# Interface mutations in a nanobody against a Halorientalis PIN-domain protein

The target was a predicted nucleic acid-binding protein from Halorientalis that contains a PIN domain; the sequence used may be one domain of it.

Target sequence: MSGPGATPLFVDTGALYARFDTDDQHHDDAVYVFENIVAGDLVYRPLYVSTFVLSELATLVLHNSGPEQVPAVLNSVYDSSLFTVVHPDESTLEAARKATDRYADQEITLVDHLTGVLAENRSVERIFGFDSDFRTLGFALVPADTGDLVES

Starting nanobody (VHH) sequence: QVQLVESGGGLVQAGGSLTLSCVASGRGFGFFVMGWFRQAPGKEREFVAAISWGGVNTNYADSVKGRFTISRDDAKNTVYLQMNSLKPEETAVYYCAALHGFEVERLGQSNNYWGQGTQVTVSS

In silico complex, binder last:
Amino acid sequence: MSGPGATPLFVDTGALYARFDTDDQHHDDAVYVFENIVAGDLVYRPLYVSTFVLSELATLVLHNSGPEQVPAVLNSVYDSSLFTVVHPDESTLEAARKATDRYADQEITLVDHLTGVLAENRSVERIFGFDSDFRTLGFALVPADTGDLVES
Amino acid sequence: QVQLVESGGGLVQAGGSLTLSCVASGRGFGFFVMGWFRQAPGKEREFVAAISWGGVNTNYADSVKGRFTISRDDAKNTVYLQMNSLKPEETAVYYCAALHGFEVERLGQSNNYWGQGTQVTVSS
């Protein structure tokens, strides 16, 4: 945290969804992290979000809250200065497919593999999320592994 | 559908106090940025105050800093505006606004949900 630049962060679907769903078990942690990034107390930027994560998010919002909420949630990401939206290219998709083979004994989604490949390609070591699969893929989870948790 | 319902408006003498409330209703999601705008007759709607979920981030118009306080009760999906030391020029319709954004500064700059407004009249 002592460098002149901020720490980049990839954001998993679970972090975004938990922020929006007040009943999610991770809601309080997701809100805490996002609010303190906005305030500048947690120095994470840019927040990378893949288009595959946005697709997953839109699907969850559609099923759990209905179609009228989907554009509002997606617009919140695109209208924010926090996020850099990234789309996997062909080589990234190929690497993710190969990762499914290497981890064929694990229940890791293609979207999680894509996030992992994108993060590795950018030398990003931290994922904002709650899915322990990212630890299996070699990443630290924000907030659980980084000490960015709420103390109450 | 999302609805914002303001209450607490009325007539108050200059120097007095008033508390506005806004209850958000709708299925599923809380609103992460909520706040207040006001519109006096013949004038454009202007920003008053905004607050994030959990109250961590707030923003106030310069003209109300130190006199107005925004707060929220997330369990009730309600935002409050405490207005102290009211001035006659603060006579306006006060509108609740809500946004699924991240930054309190985006309220009013994106597609907001809007309430119907509540009249505040400050007599001299």
């Amino acid at each position: 945290m002592s460098g002149p630049g901020a720490t980049p962060l990839f954001v998993d679907t679970g972090a975004l969804y938990a922020r929006f769903d007040t009943d999610d078990q991770h809601h309080d942690d997701a809100v805490y992290v996002f609010e303190n990034i906005v305030a500048g107390d947690l120095v994470y930027r840019p927040l990378y979000v893949s288009t595959f994560v946005l697709s997953e998010l839109a699907t969850l919002v559609l099923h759990n809250s209905g179609p009228e909420q989907v554009p509002a949630v997606l617009n919140s990401v695109y209208d924010s200065s926090l996020f850099t939206v990234v789309h996997p290219d062909e080589s990234t998709l190929e690497a993710a497919r190969k990762a499914t083979d290497r981890y064929a004994d694990q229940e890791i989604t293609l979207v999680d593999h894509l996030t992992g490949v994108l993060a590795e390609n950018r030398s990003v070591e931290r994922i904002f999320g709650f899915d322990s699969d990212f630890r299996t893929l070699g990443f630290a989870l924000v907030p659980a592994d980084t000490g960015d948790l709420v103390e109450s | 559908q999302v609805q914002l319902v303001e209450s607490g408006g009325g007539l108050v003498q200059a120097g007095g106090s008033l508390t506005l409330s806004c209850v958000a209703s709708g299925r599923g999601f809380g609103f992460f940025v909520m706040g207040w705008f006001r519109q006096a007759p013949g004038k454009e709607r202007e920003f008053v105050a905004a607050i994030s979920w959990g109250g961590v981030n707030t923003n106030y118009a310069d003209s109300v800093k130190g006199r107005f306080t925004i707060s929220r009760d997330d369990a009730k999906n309600t935002v409050y505006l405490q207005m102290n030391s009211l001035k006659p020029e603060e006579t306006a319709v006060y509108y609740c606004a809500a946004l699924h954004g991240f930054e309190v500064e985006r309220l009013g700059q994106s597609n907001n949900y809007w309430g119907q407004g509540t009249q505040v009249t400050v007599s001299s």

Residues are numbered sequentially along each chain, without an antibody numbering scheme. The site on the target was largely helical, taking in Arg19 and Phe20, the stretch from His27 to Ala39, and the stretch from Ser65 to Asp79. It continued through a loop at Ser80 to Leu82 and into a strand at Phe83.

All structures and effects on binding were computational judgments from predicted interfaces, not measurements. Each mutant was made from, and compared with, the reference: the best design up to that point, initially the starting nanobody. All mutations were in the binder.

## 1. Valine 56 to histidine

Changing valine 56 to histidine in CDR2 left the ranking about the same. Both side chains lay against target Glu35. Binder Tyr113 gained contact with target Ala72, while binder Asn57 lost its hydrogen bond to the Glu35 backbone. The reference was kept.

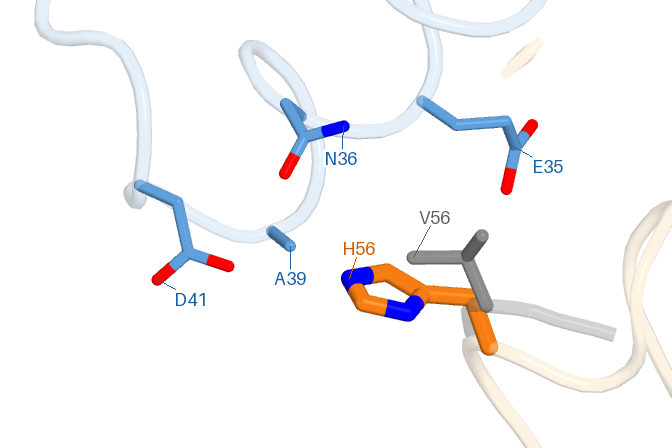
Valine 56 to histidine near target Glu35, Asn36 and Ala39, with the old side chain gray, the new one orange and target residues blue. Each close-up shows one of several predicted models, with close polar atoms joined by dashes; only those that persist from model to model count as bonds in the text.

## 2. Phenylalanine 102 to leucine

Mutating phenylalanine 102 to leucine in CDR3 weakened the modelled interaction. Leucine still met target Arg19, Phe34 and Phe83 and added Val38, but no longer reached Ser76 or Leu82. Binder Glu103 also lost a hydrogen bond to target Ser81. The smaller side chain probably filled this largely hydrophobic pocket less well, and Phe102 was retained.

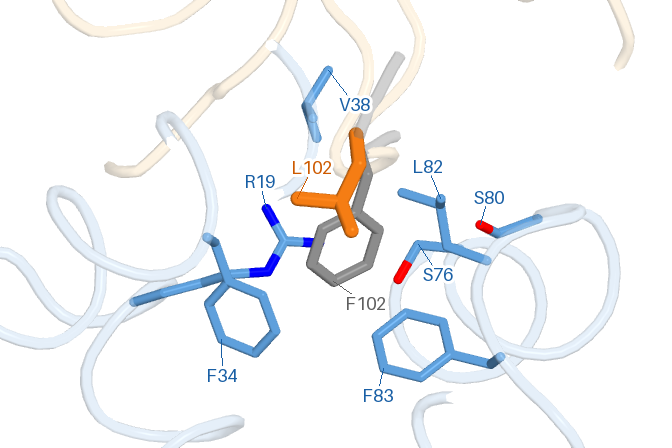
Phenylalanine 102 to leucine among target Arg19, Phe34, Val38, Ser76, Leu82 and Phe83.

## 3. Glutamate 103 to histidine

The CDR3 mutation of glutamate 103 to histidine ranked far lower and was discarded. Glutamate had hydrogen-bonded to target Ser80 and Ser81, including the Ser81 backbone, whereas the mutant could not be placed reliably. Histidine probably could not reproduce the way a carboxylate accepts hydrogen bonds from neighboring donors.

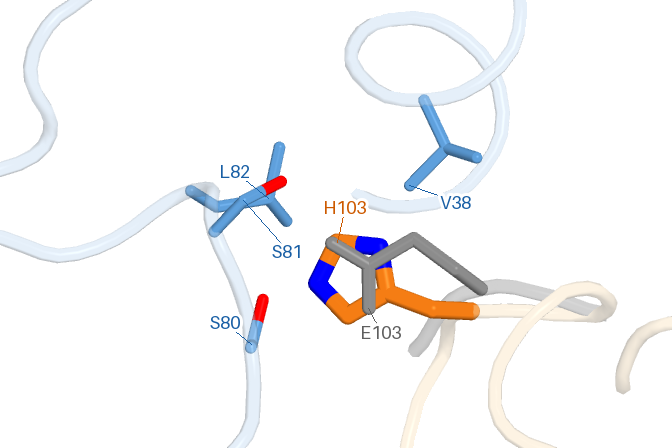
Glutamate 103 to histidine, overlaid on the reference pose beside target Ser80, Ser81 and Leu82.

## 4. Valine 56 to isoleucine

The modelled interaction was essentially unchanged by mutating valine 56 to isoleucine. Isoleucine rested on target Glu35 just as valine had, and its extra carbon found no new partner. The reference kept valine.

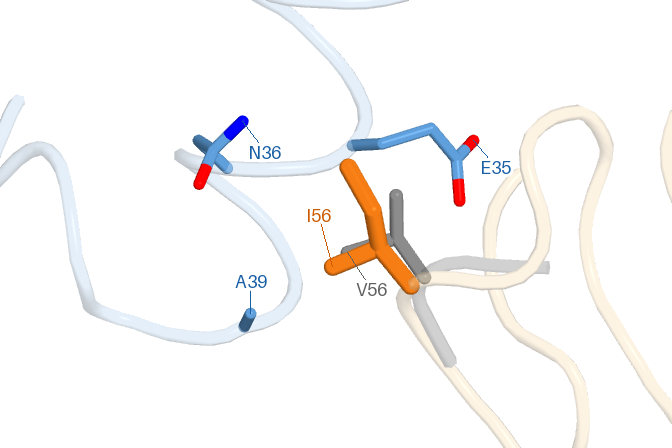
Valine 56 to isoleucine beside target Glu35, Asn36 and Ala39.

## 5. Phenylalanine 32 to arginine, asparagine 57 to isoleucine, phenylalanine 102 to leucine

Combining phenylalanine 32 to arginine, asparagine 57 to isoleucine and phenylalanine 102 to leucine made the modelled interaction much weaker. In the reference, binder Phe32 touched target Arg19, Phe20 and His27, and binder Asn57 hydrogen-bonded to target Glu35. The mutant had no dependable pose and was dropped. Leu102 alone had cost less, suggesting that one or both companions added to the loss.

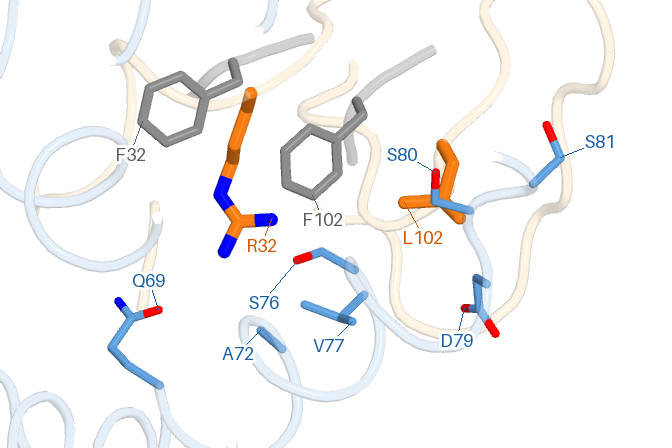
Phenylalanine 102 to leucine and phenylalanine 32 to arginine, overlaid on the reference pose with target Gln69, Ala72, Ser76 and Ser80.

## 6. Phenylalanine 32 to proline

Changing phenylalanine 32 to proline in CDR1 gave a mutant that ranked higher and became the reference. Proline kept contact with target Arg19 but gave up Phe20 and His27. Elsewhere, binder Asn111 gained packing and a hydrogen bond with target Asn75, and binder Tyr113 met target Ala72. The benefit may therefore have come indirectly, from a shift in how the nanobody sat.

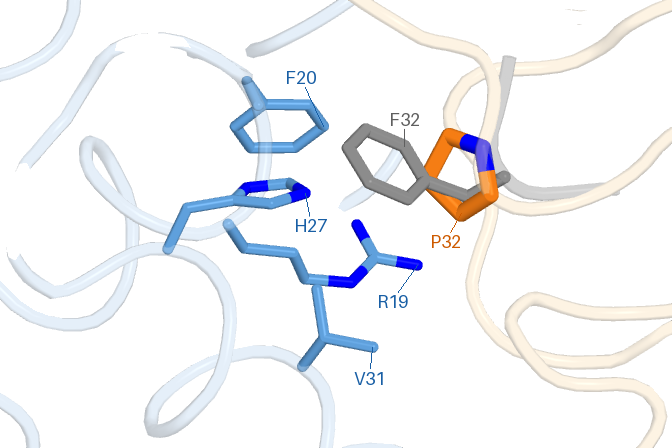
Phenylalanine 32 to proline near target Arg19, Phe20 and His27.

## 7. Asparagine 111 to isoleucine

Mutating asparagine 111 to isoleucine in CDR3 made no appreciable difference to the ranking. Hydrogen bonds to target Asn75 and Asp79 gave way to nonpolar contacts with Pro71 and Ala72, and binder Asn57 lost touch with target Ala39. Gains and losses apparently balanced, and Asn111 stayed.

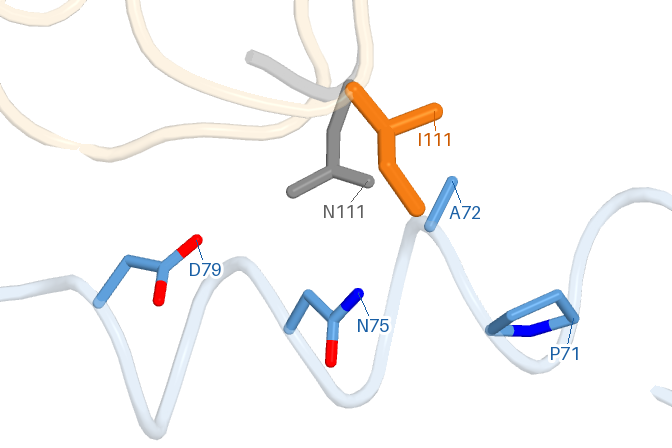
Asparagine 111 to isoleucine near target Pro71, Ala72, Asn75 and Asp79.

## 8. Phenylalanine 102 to tyrosine

The mutation of phenylalanine 102 to tyrosine ranked far lower and was not kept. Phenylalanine had nestled among target Arg19, Phe34, Ser76, Ser80, Leu82 and Phe83; with tyrosine, the nanobody's placement became uncertain. The pocket may have lacked either room or a hydrogen-bonding partner for the added hydroxyl.

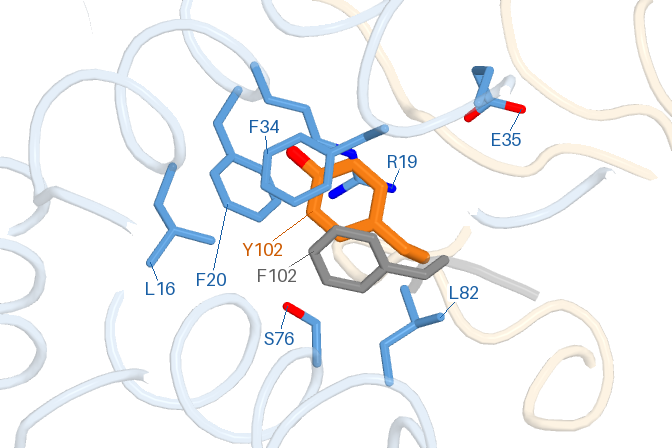
Phenylalanine 102 to tyrosine, overlaid on the reference pose among target Leu16, Arg19, Phe20, Phe34 and Leu82.

## 9. Phenylalanine 31 to leucine, proline 32 to phenylalanine, arginine 106 to glutamine

Together, phenylalanine 31 to leucine, proline 32 to phenylalanine and arginine 106 to glutamine weakened the modelled interaction. Binder position 31 had no stable contact before or after, while the restored Phe32 touched target His27 and Val31 as well as Arg19. Binder position 106 moved its hydrogen bond from the backbone of target Asp79 to that of Ser76. Binder Arg27 and Gly28 lost hydrogen bonds to target Ser65 and Thr22, respectively. No single mutation could be blamed, and none was kept.

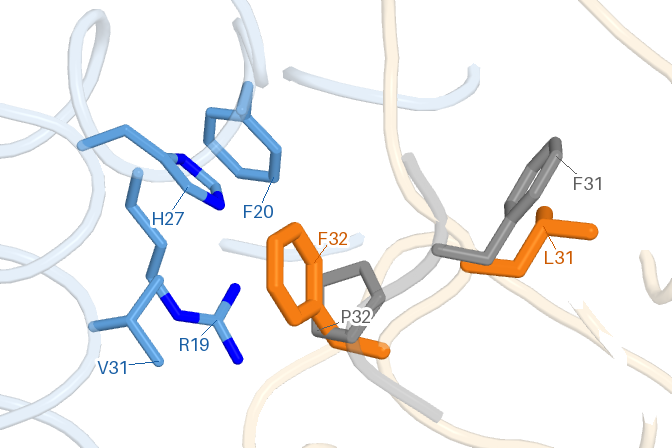
Proline 32 to phenylalanine and phenylalanine 31 to leucine near target Arg19, Phe20, His27 and Val31.

## 10. Serine 52 to histidine, asparagine 57 to isoleucine, glutamate 103 to tryptophan

A mutant carrying serine 52 to histidine, asparagine 57 to isoleucine and glutamate 103 to tryptophan ranked far below the reference and was set aside. Binder Ser52 and Asn57 had hydrogen-bonded to target Glu35, and binder Glu103 to target Ser80 and Ser81. No trustworthy pose emerged, plausibly because both polar patches were disturbed, although the individual effects could not be separated.

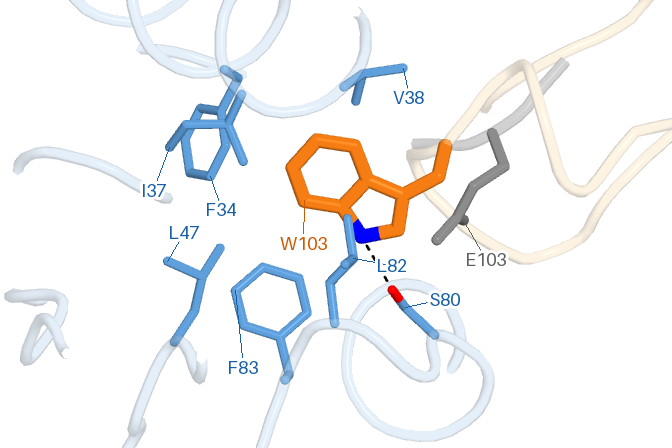
Glutamate 103 to tryptophan with target Phe34, Val38, Ser80, Leu82 and Phe83.

## 11. Phenylalanine 102 to glycine

The modelled interaction became far weaker on mutating phenylalanine 102 to glycine. This removed the ring that had lain against target Phe34, Leu82 and Phe83, and the complex could not be predicted with confidence. An empty pocket and a more flexible CDR3 were both plausible causes. Phe102 remained.

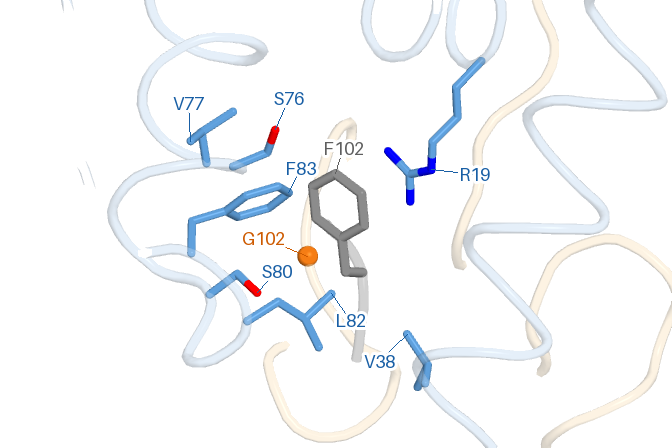
Phenylalanine 102 to glycine, overlaid on the reference pose near target Arg19, Ser76, Leu82 and Phe83.

## 12. Phenylalanine 31 to isoleucine, tryptophan 53 to phenylalanine, valine 56 to leucine

Introducing phenylalanine 31 to isoleucine, tryptophan 53 to phenylalanine and valine 56 to leucine strengthened the modelled interaction, and all three entered the reference. Unlike Phe31, binder Ile31 engaged the target, touching Thr22 and hydrogen-bonding through its backbone to Arg19. The smaller ring at binder position 53 kept target Val31 and Glu35 but traded Thr22 and His27 for Arg19 and Phe34.

Binder Leu56 reached target Asn36, and the backbones of binder Gly54, Gly55 and Leu56 formed hydrogen bonds to target Glu35. CDR2 seemed to fit more closely around that carboxylate, though the credit could not be assigned to one mutation.

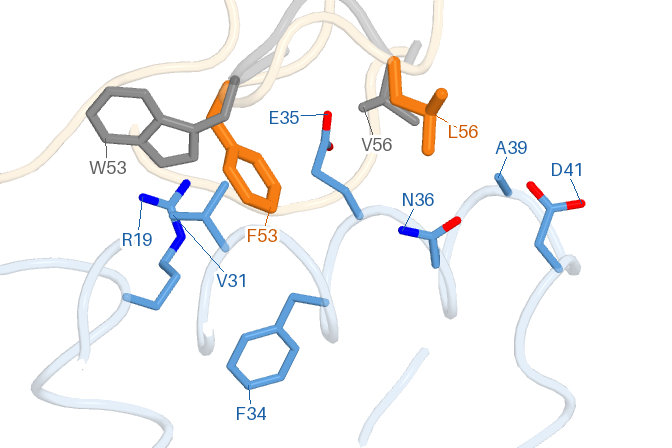
Tryptophan 53 to phenylalanine and valine 56 to leucine beside target Arg19, Val31, Phe34, Glu35 and Asn36.

## 13. Phenylalanine 29 to isoleucine, serine 52 to methionine, phenylalanine 53 to arginine

The combination of phenylalanine 29 to isoleucine, serine 52 to methionine and phenylalanine 53 to arginine ranked much lower and was discarded. Of the broad target patch under binder Phe29, isoleucine retained only Phe20 and Ser65. Binder Met52 touched target Glu35 without serine's hydrogen bond, and binder Gly54 lost its bond there too. Binder Arg53 kept only target Val31, perhaps because its charge was poorly suited to lying beside target Arg19. Any of these losses could have contributed.

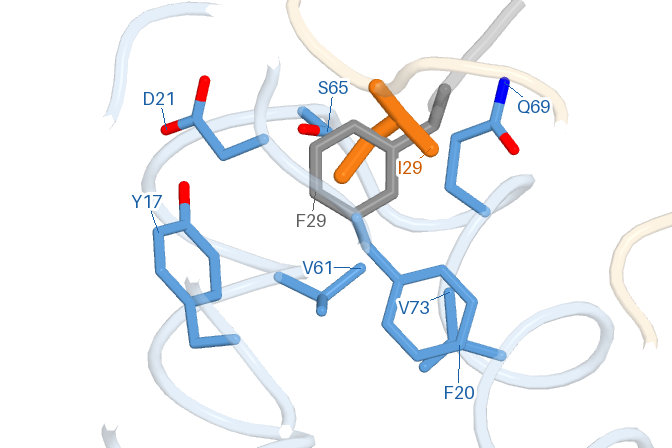
Phenylalanine 29 to isoleucine near target Tyr17, Phe20, Val61, Ser65 and Val73.

## 14. Glutamine 109 to tyrosine

Changing glutamine 109 to tyrosine in CDR3 produced a mutant about level with the reference, and it was not carried forward. Neither side chain made lasting contact with the target. Other contacts shifted without net effect: binder Asn57 gained a hydrogen bond to target Glu35, while binder Ile31 lost its bond to target Arg19.

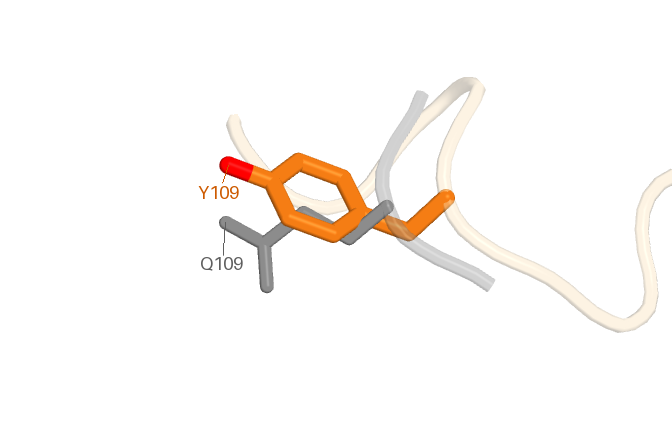
Glutamine 109 to tyrosine, with no target residue close enough to be drawn.

## 15. Glutamate 103 to serine

Mutating glutamate 103 to serine greatly weakened the modelled interaction. Without the carboxylate that had engaged target Ser80 and Ser81, no reliable binding arrangement was found. Serine can form hydrogen bonds, but it is uncharged and was probably too short to substitute. The reference kept Glu103.

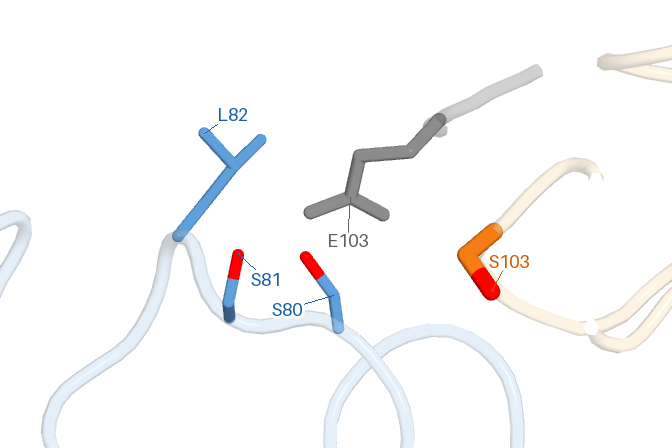
Glutamate 103 to serine, overlaid on the reference pose beside target Ser80, Ser81 and Leu82.

## 16. Proline 32 to tyrosine

With the mutation of proline 32 to tyrosine, the design ranked higher and became the reference. Proline had by then lost steady contact with the target, and tyrosine only grazed target Gln69, which hardly explained the gain. The effect may have been indirect: binder Ile31 and His100 gained contact with target Phe20, and His100 hydrogen-bonded to target Gln69, although binder Phe29 lost contact with target Gln69 and Val73.

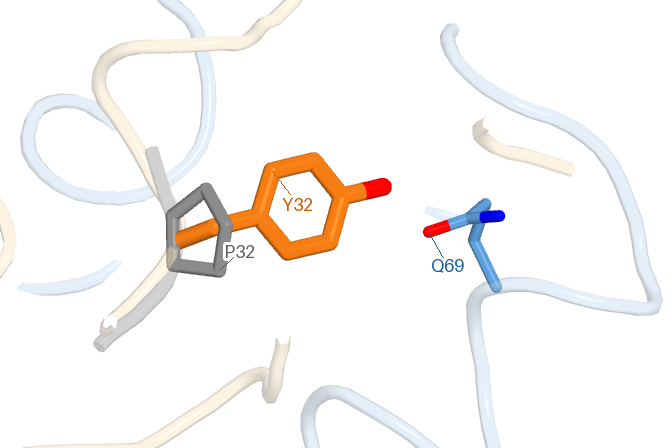
Proline 32 to tyrosine near target Gln69.

## 17. Histidine 100 to leucine

The modelled interaction grew stronger on changing histidine 100 to leucine in CDR3, and the mutation was carried forward. Leucine gave up the hydrogen bond to target Gln69, kept Phe20 and Ala72, and added Val73. Covering this hydrophobic patch was apparently worth more than the polar contact.

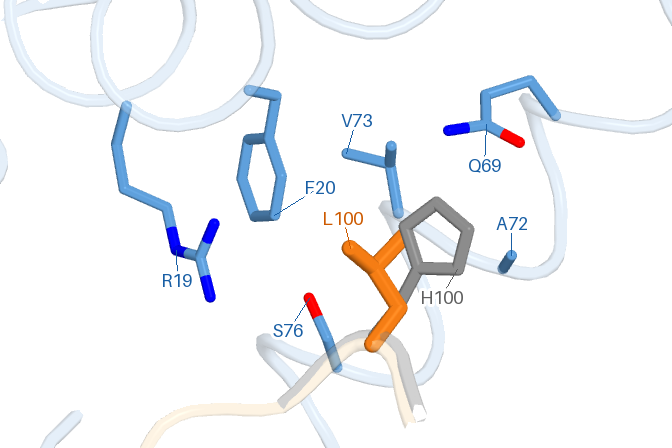
Histidine 100 to leucine among target Phe20, Gln69, Ala72 and Val73.

## 18. Leucine 100 to methionine

The ranking held about steady after mutating leucine 100 to methionine. Methionine likewise lay against target Phe20, Ala72 and Val73, suggesting that the patch accepted nonpolar side chains of similar size but different shape. Leu100 was retained.

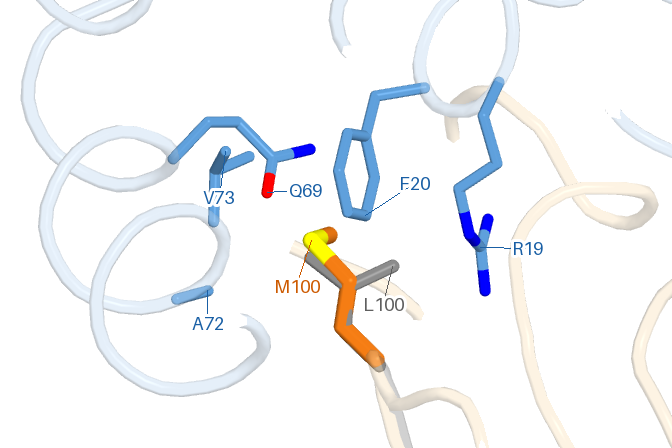
Leucine 100 to methionine among target Phe20, Ala72 and Val73.

## The final design and what the predictions favored

Mutant 17 was the best design overall, ranking far higher than the starting nanobody, with a confidently predicted interface. Its net changes were phenylalanine 31 to isoleucine, phenylalanine 32 to tyrosine, tryptophan 53 to phenylalanine, valine 56 to leucine and histidine 100 to leucine.

Final sequence: QVQLVESGGGLVQAGGSLTLSCVASGRGFGIYVMGWFRQAPGKEREFVAAISFGGLNTNYADSVKGRFTISRDDAKNTVYLQMNSLKPEETAVYYCAALLGFEVERLGQSNNYWGQGTQVTVSS

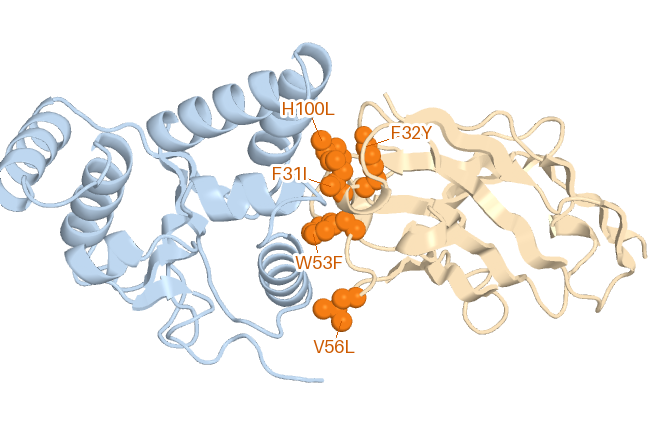
The final complex, with the target pale blue, the binder pale orange and side chains that differ from the start as orange spheres.

The predictions favored a CDR3 that paired hydrophobic packing with a polar anchor. Binder position 102 was best served by phenylalanine, in the pocket lined by target Arg19, Phe34, Leu82 and Phe83. Binder position 103 called for glutamate against target Ser80 and Ser81, and position 100 for leucine or methionine over target Phe20, Ala72 and Val73.

In CDR2, the favored arrangement surrounded target Glu35 with hydrogen bonds from binder Ser52, Asn57 and the backbone of residues 54 to 56, with binder Phe53 against target Val31 and Phe34. Binder position 56 tolerated several side chains. In CDR1, Ile31 met target Arg19 and Phe20, while Tyr32 appeared to help indirectly. The support for Ile31, Phe53 and Leu56 applied only to the three together.

The changes to avoid, on these predictions, were shrinking or hydroxylating binder Phe102 and removing the carboxylate of Glu103. Combinations that replaced binder Ser52 or Asn57 also ranked far lower, so keeping those small polar side chains was the safer choice, although neither was tested alone.